# Fitting a minibinder to an SRPBCC family protein

A surface built from β-strands poses a mixed chemical problem. Greasy side chains favor being covered, while their polar neighbors need new partners for any water they lose. Our target, an SRPBCC family protein from Ktedonobacterales, presents such a surface to a 66-residue minibinder. All structures and outcomes here are computed predictions, so experiments might disagree.

Target sequence: MSTFVAQRITRAHTIQLPGTLEKVFPLFEPLGEKLWAEGWDPTMLYPSSGLTQAGAVFTTQHPDTKIWTTIVYEKAQAHATYFNVLPHSHTSWINVRCERSGAQESQAHITYTLTALTPLGNDYLATFTQEYYQGYIDSWQSSISRYLLHGQTPSH

Starting binder: MLTPEEARERFRRLPPPQQMNVRYLLRIIRETKSPLAVESAREAIGYILGGDPGVLRDLEAAAEEQ

Here is the predicted structure of the unmutated complex.
């Protein structure tokens, strides 16, 4: 009998963004990510207002349908935590903290913790290397910077 | 702190897709032998229902009525 032993990994990366903290942090809210994240088109399920707050629920459809829960939303501390379950694969915990790093510059510290629920989830986690993660989050820096400096927003 | 009745009420208030995810996670807890997967599933249910993971046990009992 094969024995499933779930793995858990944590990846962290910090990016630099050309904006004040109050311009940068809202871009990590689900509706804020529409301004820069290609393919990101969330549907806000709870509260009906679409307000980002602890306990808020939203969905995304691509590439897989995911149901997200906002665990922490602390605007004054520029801190948010989002969580989802991908059935038959893994759980994801995503932490965002932003801090001022200059007059018109902020840092975003992005941390992903993934835990497998199945052998398929373990296979996915094995592909989620630090090098892959850094490239992925660096692409956020590029897209957010394009928005902040040039007003460029993906089609959707 | 969370009674079984309170846990049932929180579950019922979830959007239907989240109710399905909670049921899936409860199945994981019952069927898998991996301690970390069980731990993660329990943590996930706690996050989904807006509770401290420490109250999860009462919630699991309430959700099993489904």
């Amino acid at each position: 009998m094969s024995t499933f032993v779930a793995q858990r990994i944590t990846r962290a990366h910090t990016i630099q963004l050309p904006g004040t903290l109050e311009k940068v942090f809202p871009l990590f809210e689900p509706l804020g990510e529409k301004l820069w994240a290609e393919g990101w088109d969330p549907t806000m399920l709870y509260p009906s207002s679409g307000l980002t707050q602890a306990g808020a629920v939203f969905t995304t459809q691509h590439p897989d349908t995911k149901i997200w829960t906002t665990i922490v939303y602390e605007k004054a501390q520029a801190h948010a935590t989002y969580f989802n379950v991908l059935p038959h694969s893994h759980t994801s915990w995503i932490n965002v903290r932003c801090e001022r790093s200059g007059a018109q510059e902020s840092q975003a510290h992005i941390t992903y913790t993934l835990t497998a629920l199945t052998p398929l989830g373990n296979d996915y986690l094995a592909t989620f290397t630090q090098e892959y993660y850094q490239g992925y989050i660096d692409s956020w820096q590029s897209s957010i910077s394009r928005y902040l400096l040039h007003g460029q927003t993906p089609s959707h | 702190m969370l009674t079984p009745e309170e846990a049932r009420e929180r579950f019922r208030r979830l959007p239907p897709p989240q109710q399905m995810n909670v049921r899936y996670l409860l199945r994981i807890i019952r069927e898998t032998k991996s301690p970390l997967a069980v731990e993660s599933a329990r943590e996930a249910i706690g996050y989904i229902l807006g509770g401290d993971p420490g109250v999860l046990r009462d919630l699991e009992a309430a959700a099993e009525e489904q």

Each round makes one replacement in the working design, the best binder so far.

## Round 1: Ser34→Phe

Q: How does the Ser34→Phe variant bind compared with the starting design?

A: It is predicted to bind far more weakly. In a binder loop, Ser34 touches target Phe4 and hydrogen-bonds to the backbone of target Ala6. Phenylalanine removes the hydroxyl and adds bulk, which may explain why the variant has no reliable placement.

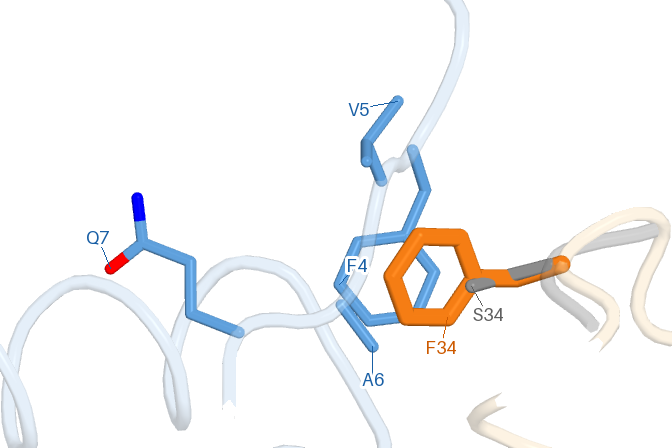
Ser34→Phe overlaid on the earlier pose, with the old side chain gray, the new one orange, and target Phe4, Val5, Ala6 and Gln7 blue. Each close-up shows one of several predicted models, with close polar atoms joined by dashes; a bond that most other predictions lack is treated as absent in the text.

## Round 2: Asn21→His

Q: How does Asn21→His affect the thermodynamic favorability of binding?

A: It is essentially unaffected in the model, so asparagine stays. On binder helix 2, Asn21 only grazes the target, whereas histidine meets target Ile67, Trp68 and Phe83 and hydrogen-bonds to Thr69. The binder also shifts, and its Pro17 and Gln18 leave target Ile67, so gains and losses may cancel.

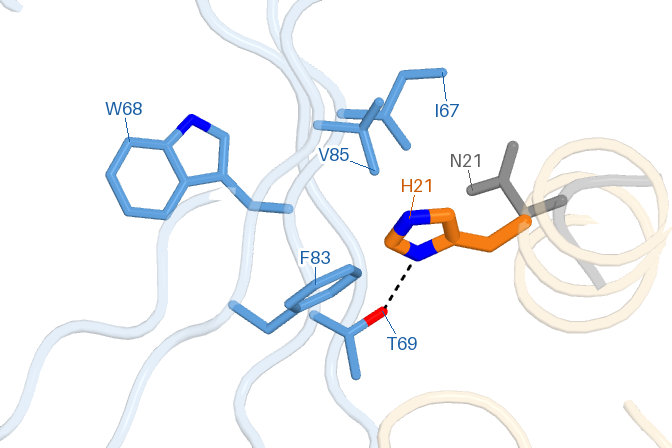
Asn21→His in the new pose, with target Ile67, Trp68, Thr69 and Phe83.

## Round 3: Tyr24→Asn

Q: Does Tyr24→Asn improve, impair or maintain binding?

A: It likely impairs binding severely. Tyr24, on binder helix 2, rests against target Pro87 and His88, hydrogen-bonding to the latter's backbone. Asparagine is probably too small to cover that loop, and no convincing complex emerges.

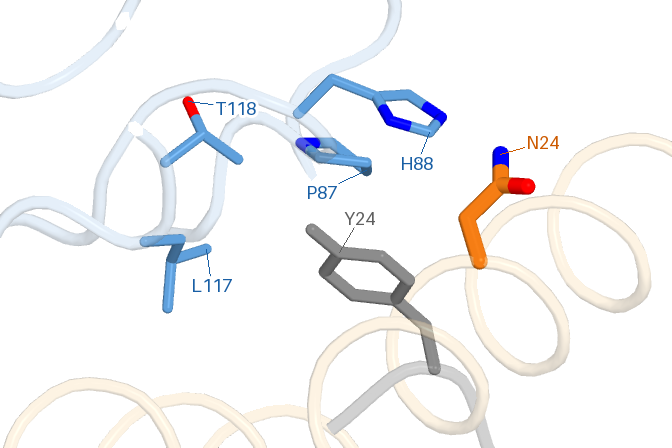
Tyr24→Asn with target Pro87 and His88.

## Round 4: Leu25→Phe

Q: How tightly does the Leu25→Phe variant bind?

A: Far more weakly than the working design, the model predicts. Leu25 on binder helix 2 contacts target Val85. Phenylalanine is also hydrophobic, but its rigid ring may not fit, and the binder's position becomes uncertain.

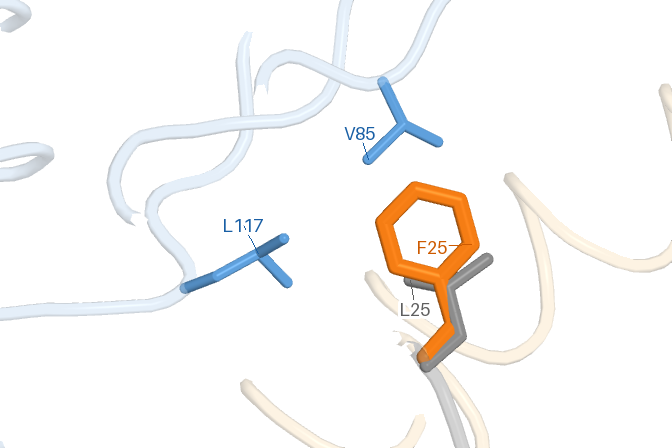
Leu25→Phe overlaid on the earlier pose, with target Val85 and Leu117.

## Round 5: Ser40→Trp

Q: What does Ser40→Trp do to the favorability of binding?

A: Predicted favorability drops sharply. Ser40, on binder helix 3, hydrogen-bonds to target Thr91 and touches Thr115. Tryptophan yields no dependable arrangement, plausibly because it crowds these small polar residues.

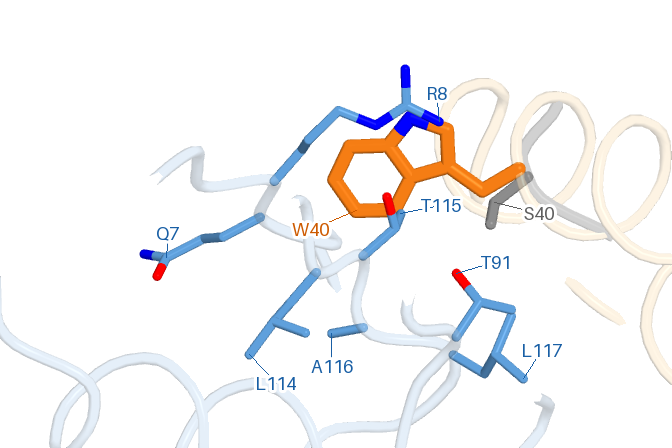
Ser40→Trp overlaid on the earlier pose, with target Arg8, Thr91 and Thr115.

## Round 6: Ser34→Asn

Q: Is Ser34→Asn likely to help, hurt or preserve binding?

A: It likely hurts a great deal, leaving no trustworthy fit. Asparagine can form hydrogen bonds, but like phenylalanine it is larger than serine. The binder loop may need a small residue beside target Phe4 and Ala6.

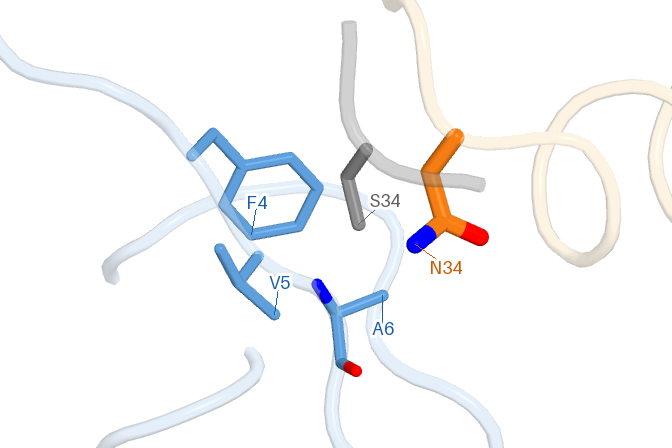
Ser34→Asn with target Phe4, Val5 and Ala6.

## Round 7: Gln18→Arg

Q: How does the Gln18→Arg variant compare with the working design?

A: Its computed binding is much weaker. Gln18, on binder helix 2, lies against target Ile67 and hydrogen-bonds to Thr69. The arginine variant cannot be placed reliably, perhaps because a longer, charged side chain suits this neutral patch poorly.

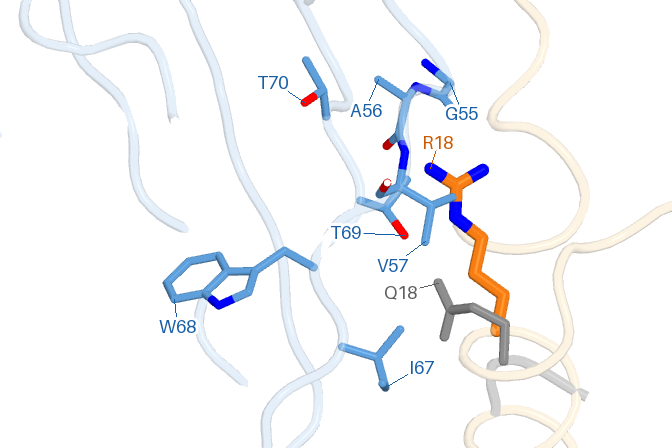
Gln18→Arg overlaid on the earlier pose, with target Gly55, Val57, Ile67 and Thr69.

## Round 8: Leu36→Asp

Q: How does binding favorability respond to Leu36→Asp?

A: It falls steeply in the prediction. Leu36, on binder helix 3, covers target Ala6, Gln7, Arg8 and Thr115. Aspartate gives no credible complex despite the nearby arginine, suggesting that nonpolar cover matters more here than an opposite charge.

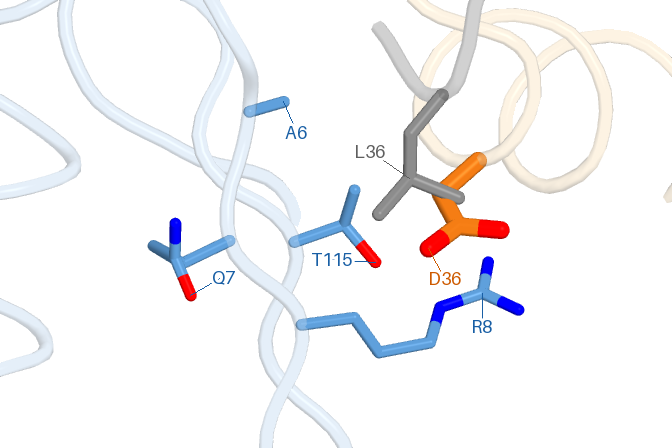
Leu36→Asp with target Ala6, Gln7, Arg8 and Thr115.

## Round 9: Ala37→Asp

Q: Does Ala37→Asp strengthen, weaken or maintain binding?

A: It likely weakens binding greatly. Ala37, on binder helix 3, only brushes target Phe4, Ala6, Ala116 and Leu117. With aspartate the binding geometry is unresolved, probably because burying a charge among nonpolar neighbors is costly.

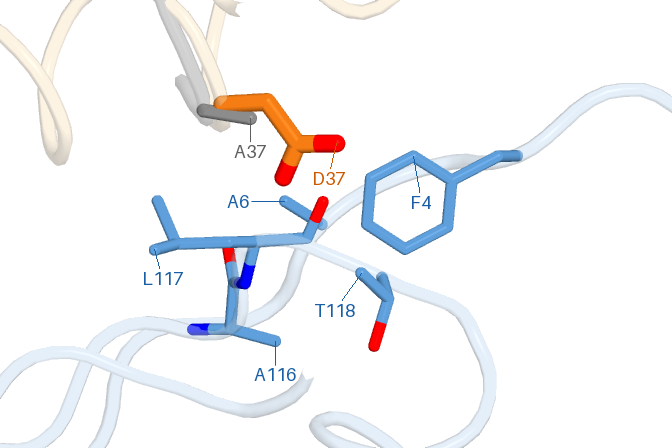
Ala37→Asp overlaid on the earlier pose, with target Phe4, Ala6, Ala116 and Leu117.

## Round 10: Ser40→Asp

Q: How does the Ser40→Asp variant bind relative to the working design?

A: It is predicted to bind far more tightly and becomes the working design. Aspartate keeps serine's hydrogen bond to target Thr91, adds others to Trp93 and Thr115, forms a salt bridge with Arg8 and touches Phe83. These donors and the positive charge likely repay the cost of stripping water from a carboxylate.

The binder shifts too. Its Pro15 moves from target Leu45 to Tyr46, its Pro17 moves from target Ile67 to Leu45 and Tyr46, and its Gln18 leaves target Ile67.

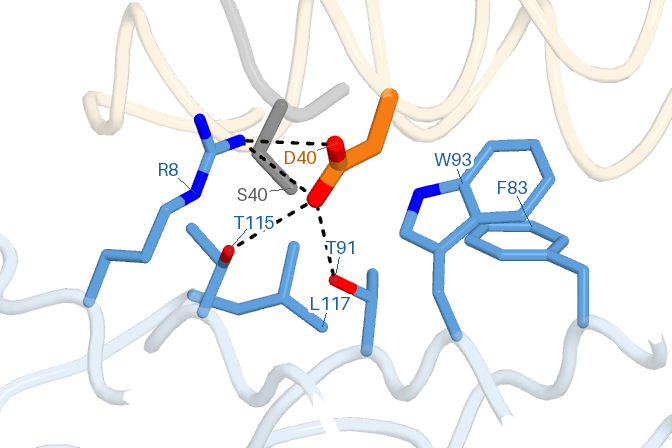
Ser40→Asp with target Arg8, Phe83, Thr91, Trp93 and Thr115.

## Round 11: Pro15→Ala

Q: How does Pro15→Ala change the favorability of binding?

A: Computed favorability goes up, and Ala15 joins Asp40 in the working design. Both proline and alanine touch target Tyr46 from this binder loop, so the contacts do not explain the gain. Releasing proline's backbone constraint is one possibility.

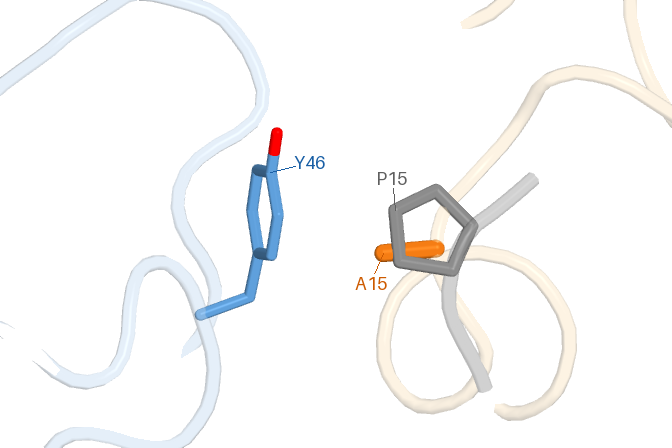
Pro15→Ala with target Tyr46.

## Round 12: Tyr47→Trp

Q: Does Tyr47→Trp improve, impair or maintain binding?

A: It likely maintains binding, and tyrosine stays. From binder helix 3, either ring lies against target Ile71 and Val72. Tyrosine seems to cover this hydrophobic patch well enough already.

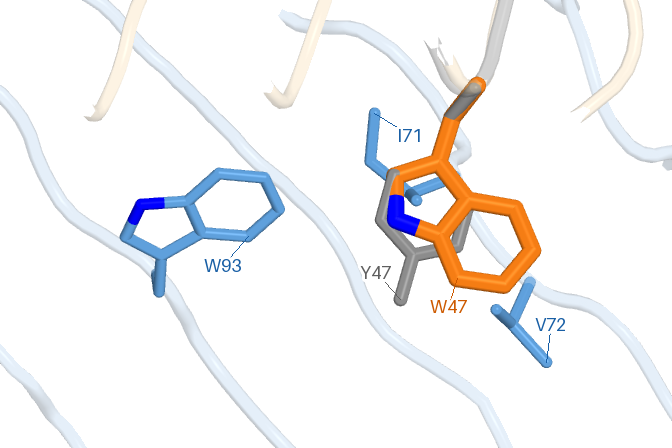
Tyr47→Trp with target Ile71, Val72 and Trp93.

## Round 13: Asn21→His

Q: How does an Asn21→His variant of the current working design bind?

A: Far more weakly, according to the model. Binder Asn21 now touches target Val57 and hydrogen-bonds to Thr69. Histidine keeps that bond but trades Val57 for target Ile67. Binder Asp40 loses target Phe83, although binder Tyr24 and Leu25 gain contacts. This replacement was neutral in round 2, so its cost may come from disturbing an asparagine that is now well seated.

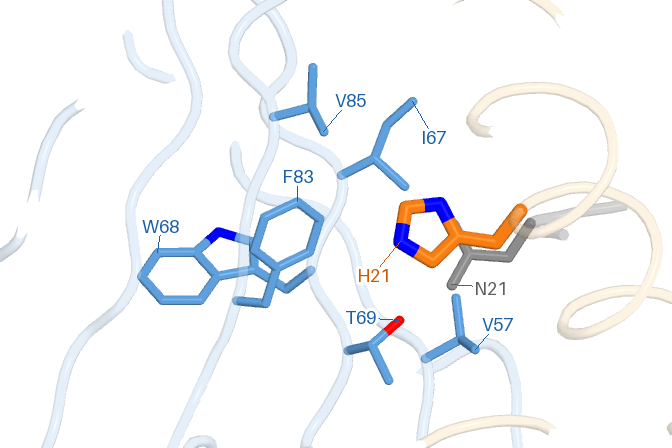
Asn21→His with target Val57, Ile67, Thr69 and Phe83.

## Round 14: Thr32→Val

Q: What happens to binding favorability with Thr32→Val?

A: It is predicted to fall a long way. Thr32, in a binder loop, hydrogen-bonds to the backbone of target Leu117. Valine is similar in size but has no hydroxyl, and merely rests against that residue. Binder Ser34 also switches its backbone partner from target Ala116 to Ala6, suggesting that threonine helps position the loop.

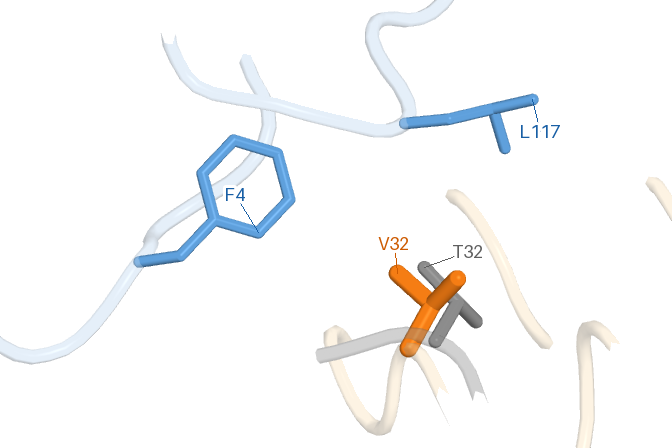
Thr32→Val with target Phe4 and Leu117.

## Round 15: Asp40→Phe

Q: Should Asp40→Phe help, harm or preserve binding?

A: It likely does severe harm, and no clear docking arrangement remains. Phenylalanine cannot reproduce the salt bridge to target Arg8 or the hydrogen bonds to Thr91, Trp93 and Thr115. As with tryptophan, a bulky ring seems unsuited to this polar cluster.

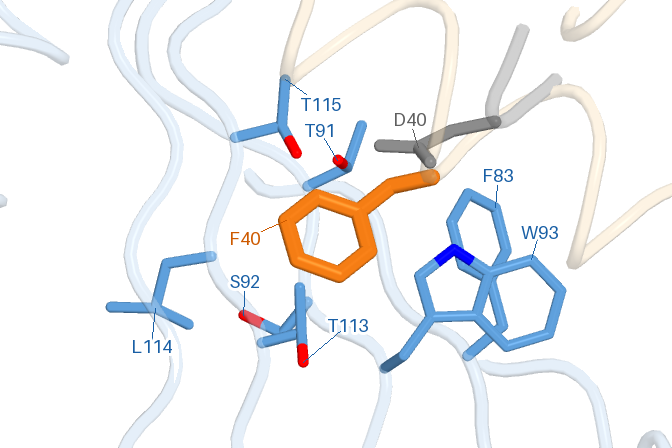
Asp40→Phe overlaid on the earlier pose, with target Phe83, Thr91, Trp93 and Thr115.

## Round 16: Tyr24→Ala

Q: How does the Tyr24→Ala variant bind compared with the working design?

A: It is expected to bind more weakly. Binder Tyr24 now covers target Ile67 and Val85, while alanine scarcely reaches Ile67. Lost hydrophobic cover is a likely cause, though binder Ser34 also parts from target Phe4.

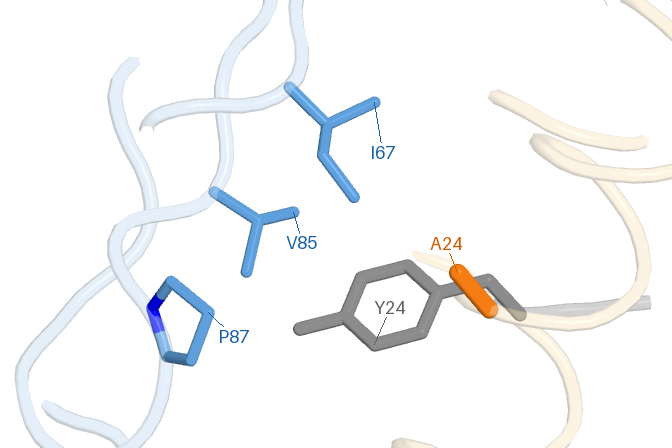
Tyr24→Ala with target Ile67, Val85 and Pro87.

## Round 17: Ser34→Asn

Q: How does Ser34→Asn affect binding favorability in the current working design?

A: Predicted favorability drops sharply. Binder Ser34 now touches target Phe4 and Leu117 and hydrogen-bonds to the backbone of Ala116. Asparagine keeps the bond but exchanges Leu117 for target Ala6, and binder Ala37 loses Leu117 too. The larger side chain may nudge the loop out of place.

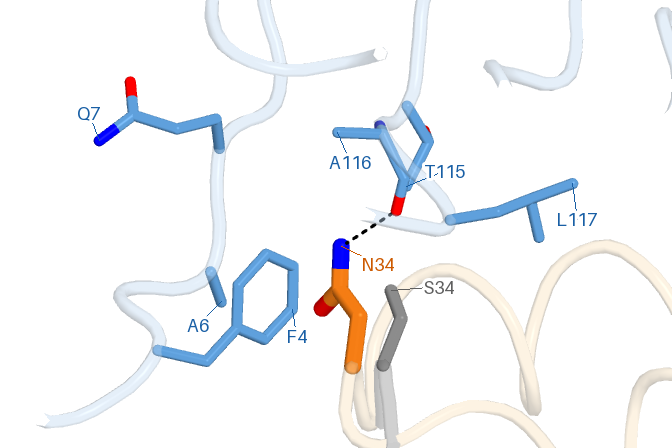
Ser34→Asn with target Phe4, Ala6, Ala116 and Leu117.

## The final design: Pro15→Ala/Ser40→Asp

The best design carries Pro15→Ala/Ser40→Asp. It is predicted to bind far better than the start, with a confidently modelled interface.

Final sequence: MLTPEEARERFRRLAPPQQMNVRYLLRIIRETKSPLAVEDAREAIGYILGGDPGVLRDLEAAAEEQ

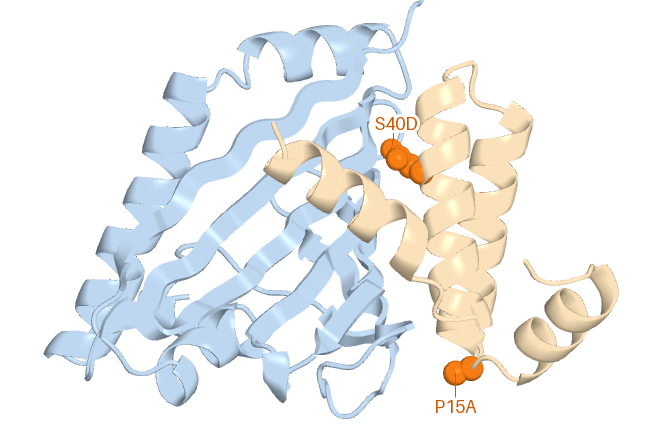
The final complex, with the target pale blue, the binder pale orange and the side chains from Pro15→Ala/Ser40→Asp as orange spheres.

## What this target wants

Above all, the predictions favor aspartate at binder position 40, where target Arg8, Thr91, Trp93 and Thr115 supply a complementary charge and hydrogen bonds. Around it they favor hydrophobic cover: binder Leu36 against target Arg8, binder Tyr24 over target Ile67 and Val85, and tyrosine or tryptophan at binder position 47 over target Ile71 and Val72.

They also favor compact hydroxyl side chains at binder positions 32 and 34 for meeting the target's backbone, and neutral amides at 18 and 21. Alanine is preferred to proline at 15.

The binder changes they disfavor are aromatic bulk at 25, 34 or 40, aspartate at 36 or 37, arginine at 18 and a small residue at 24. Even modest replacements, such as valine at 32, asparagine at 34 or histidine at 21, carry a large predicted cost in the final design.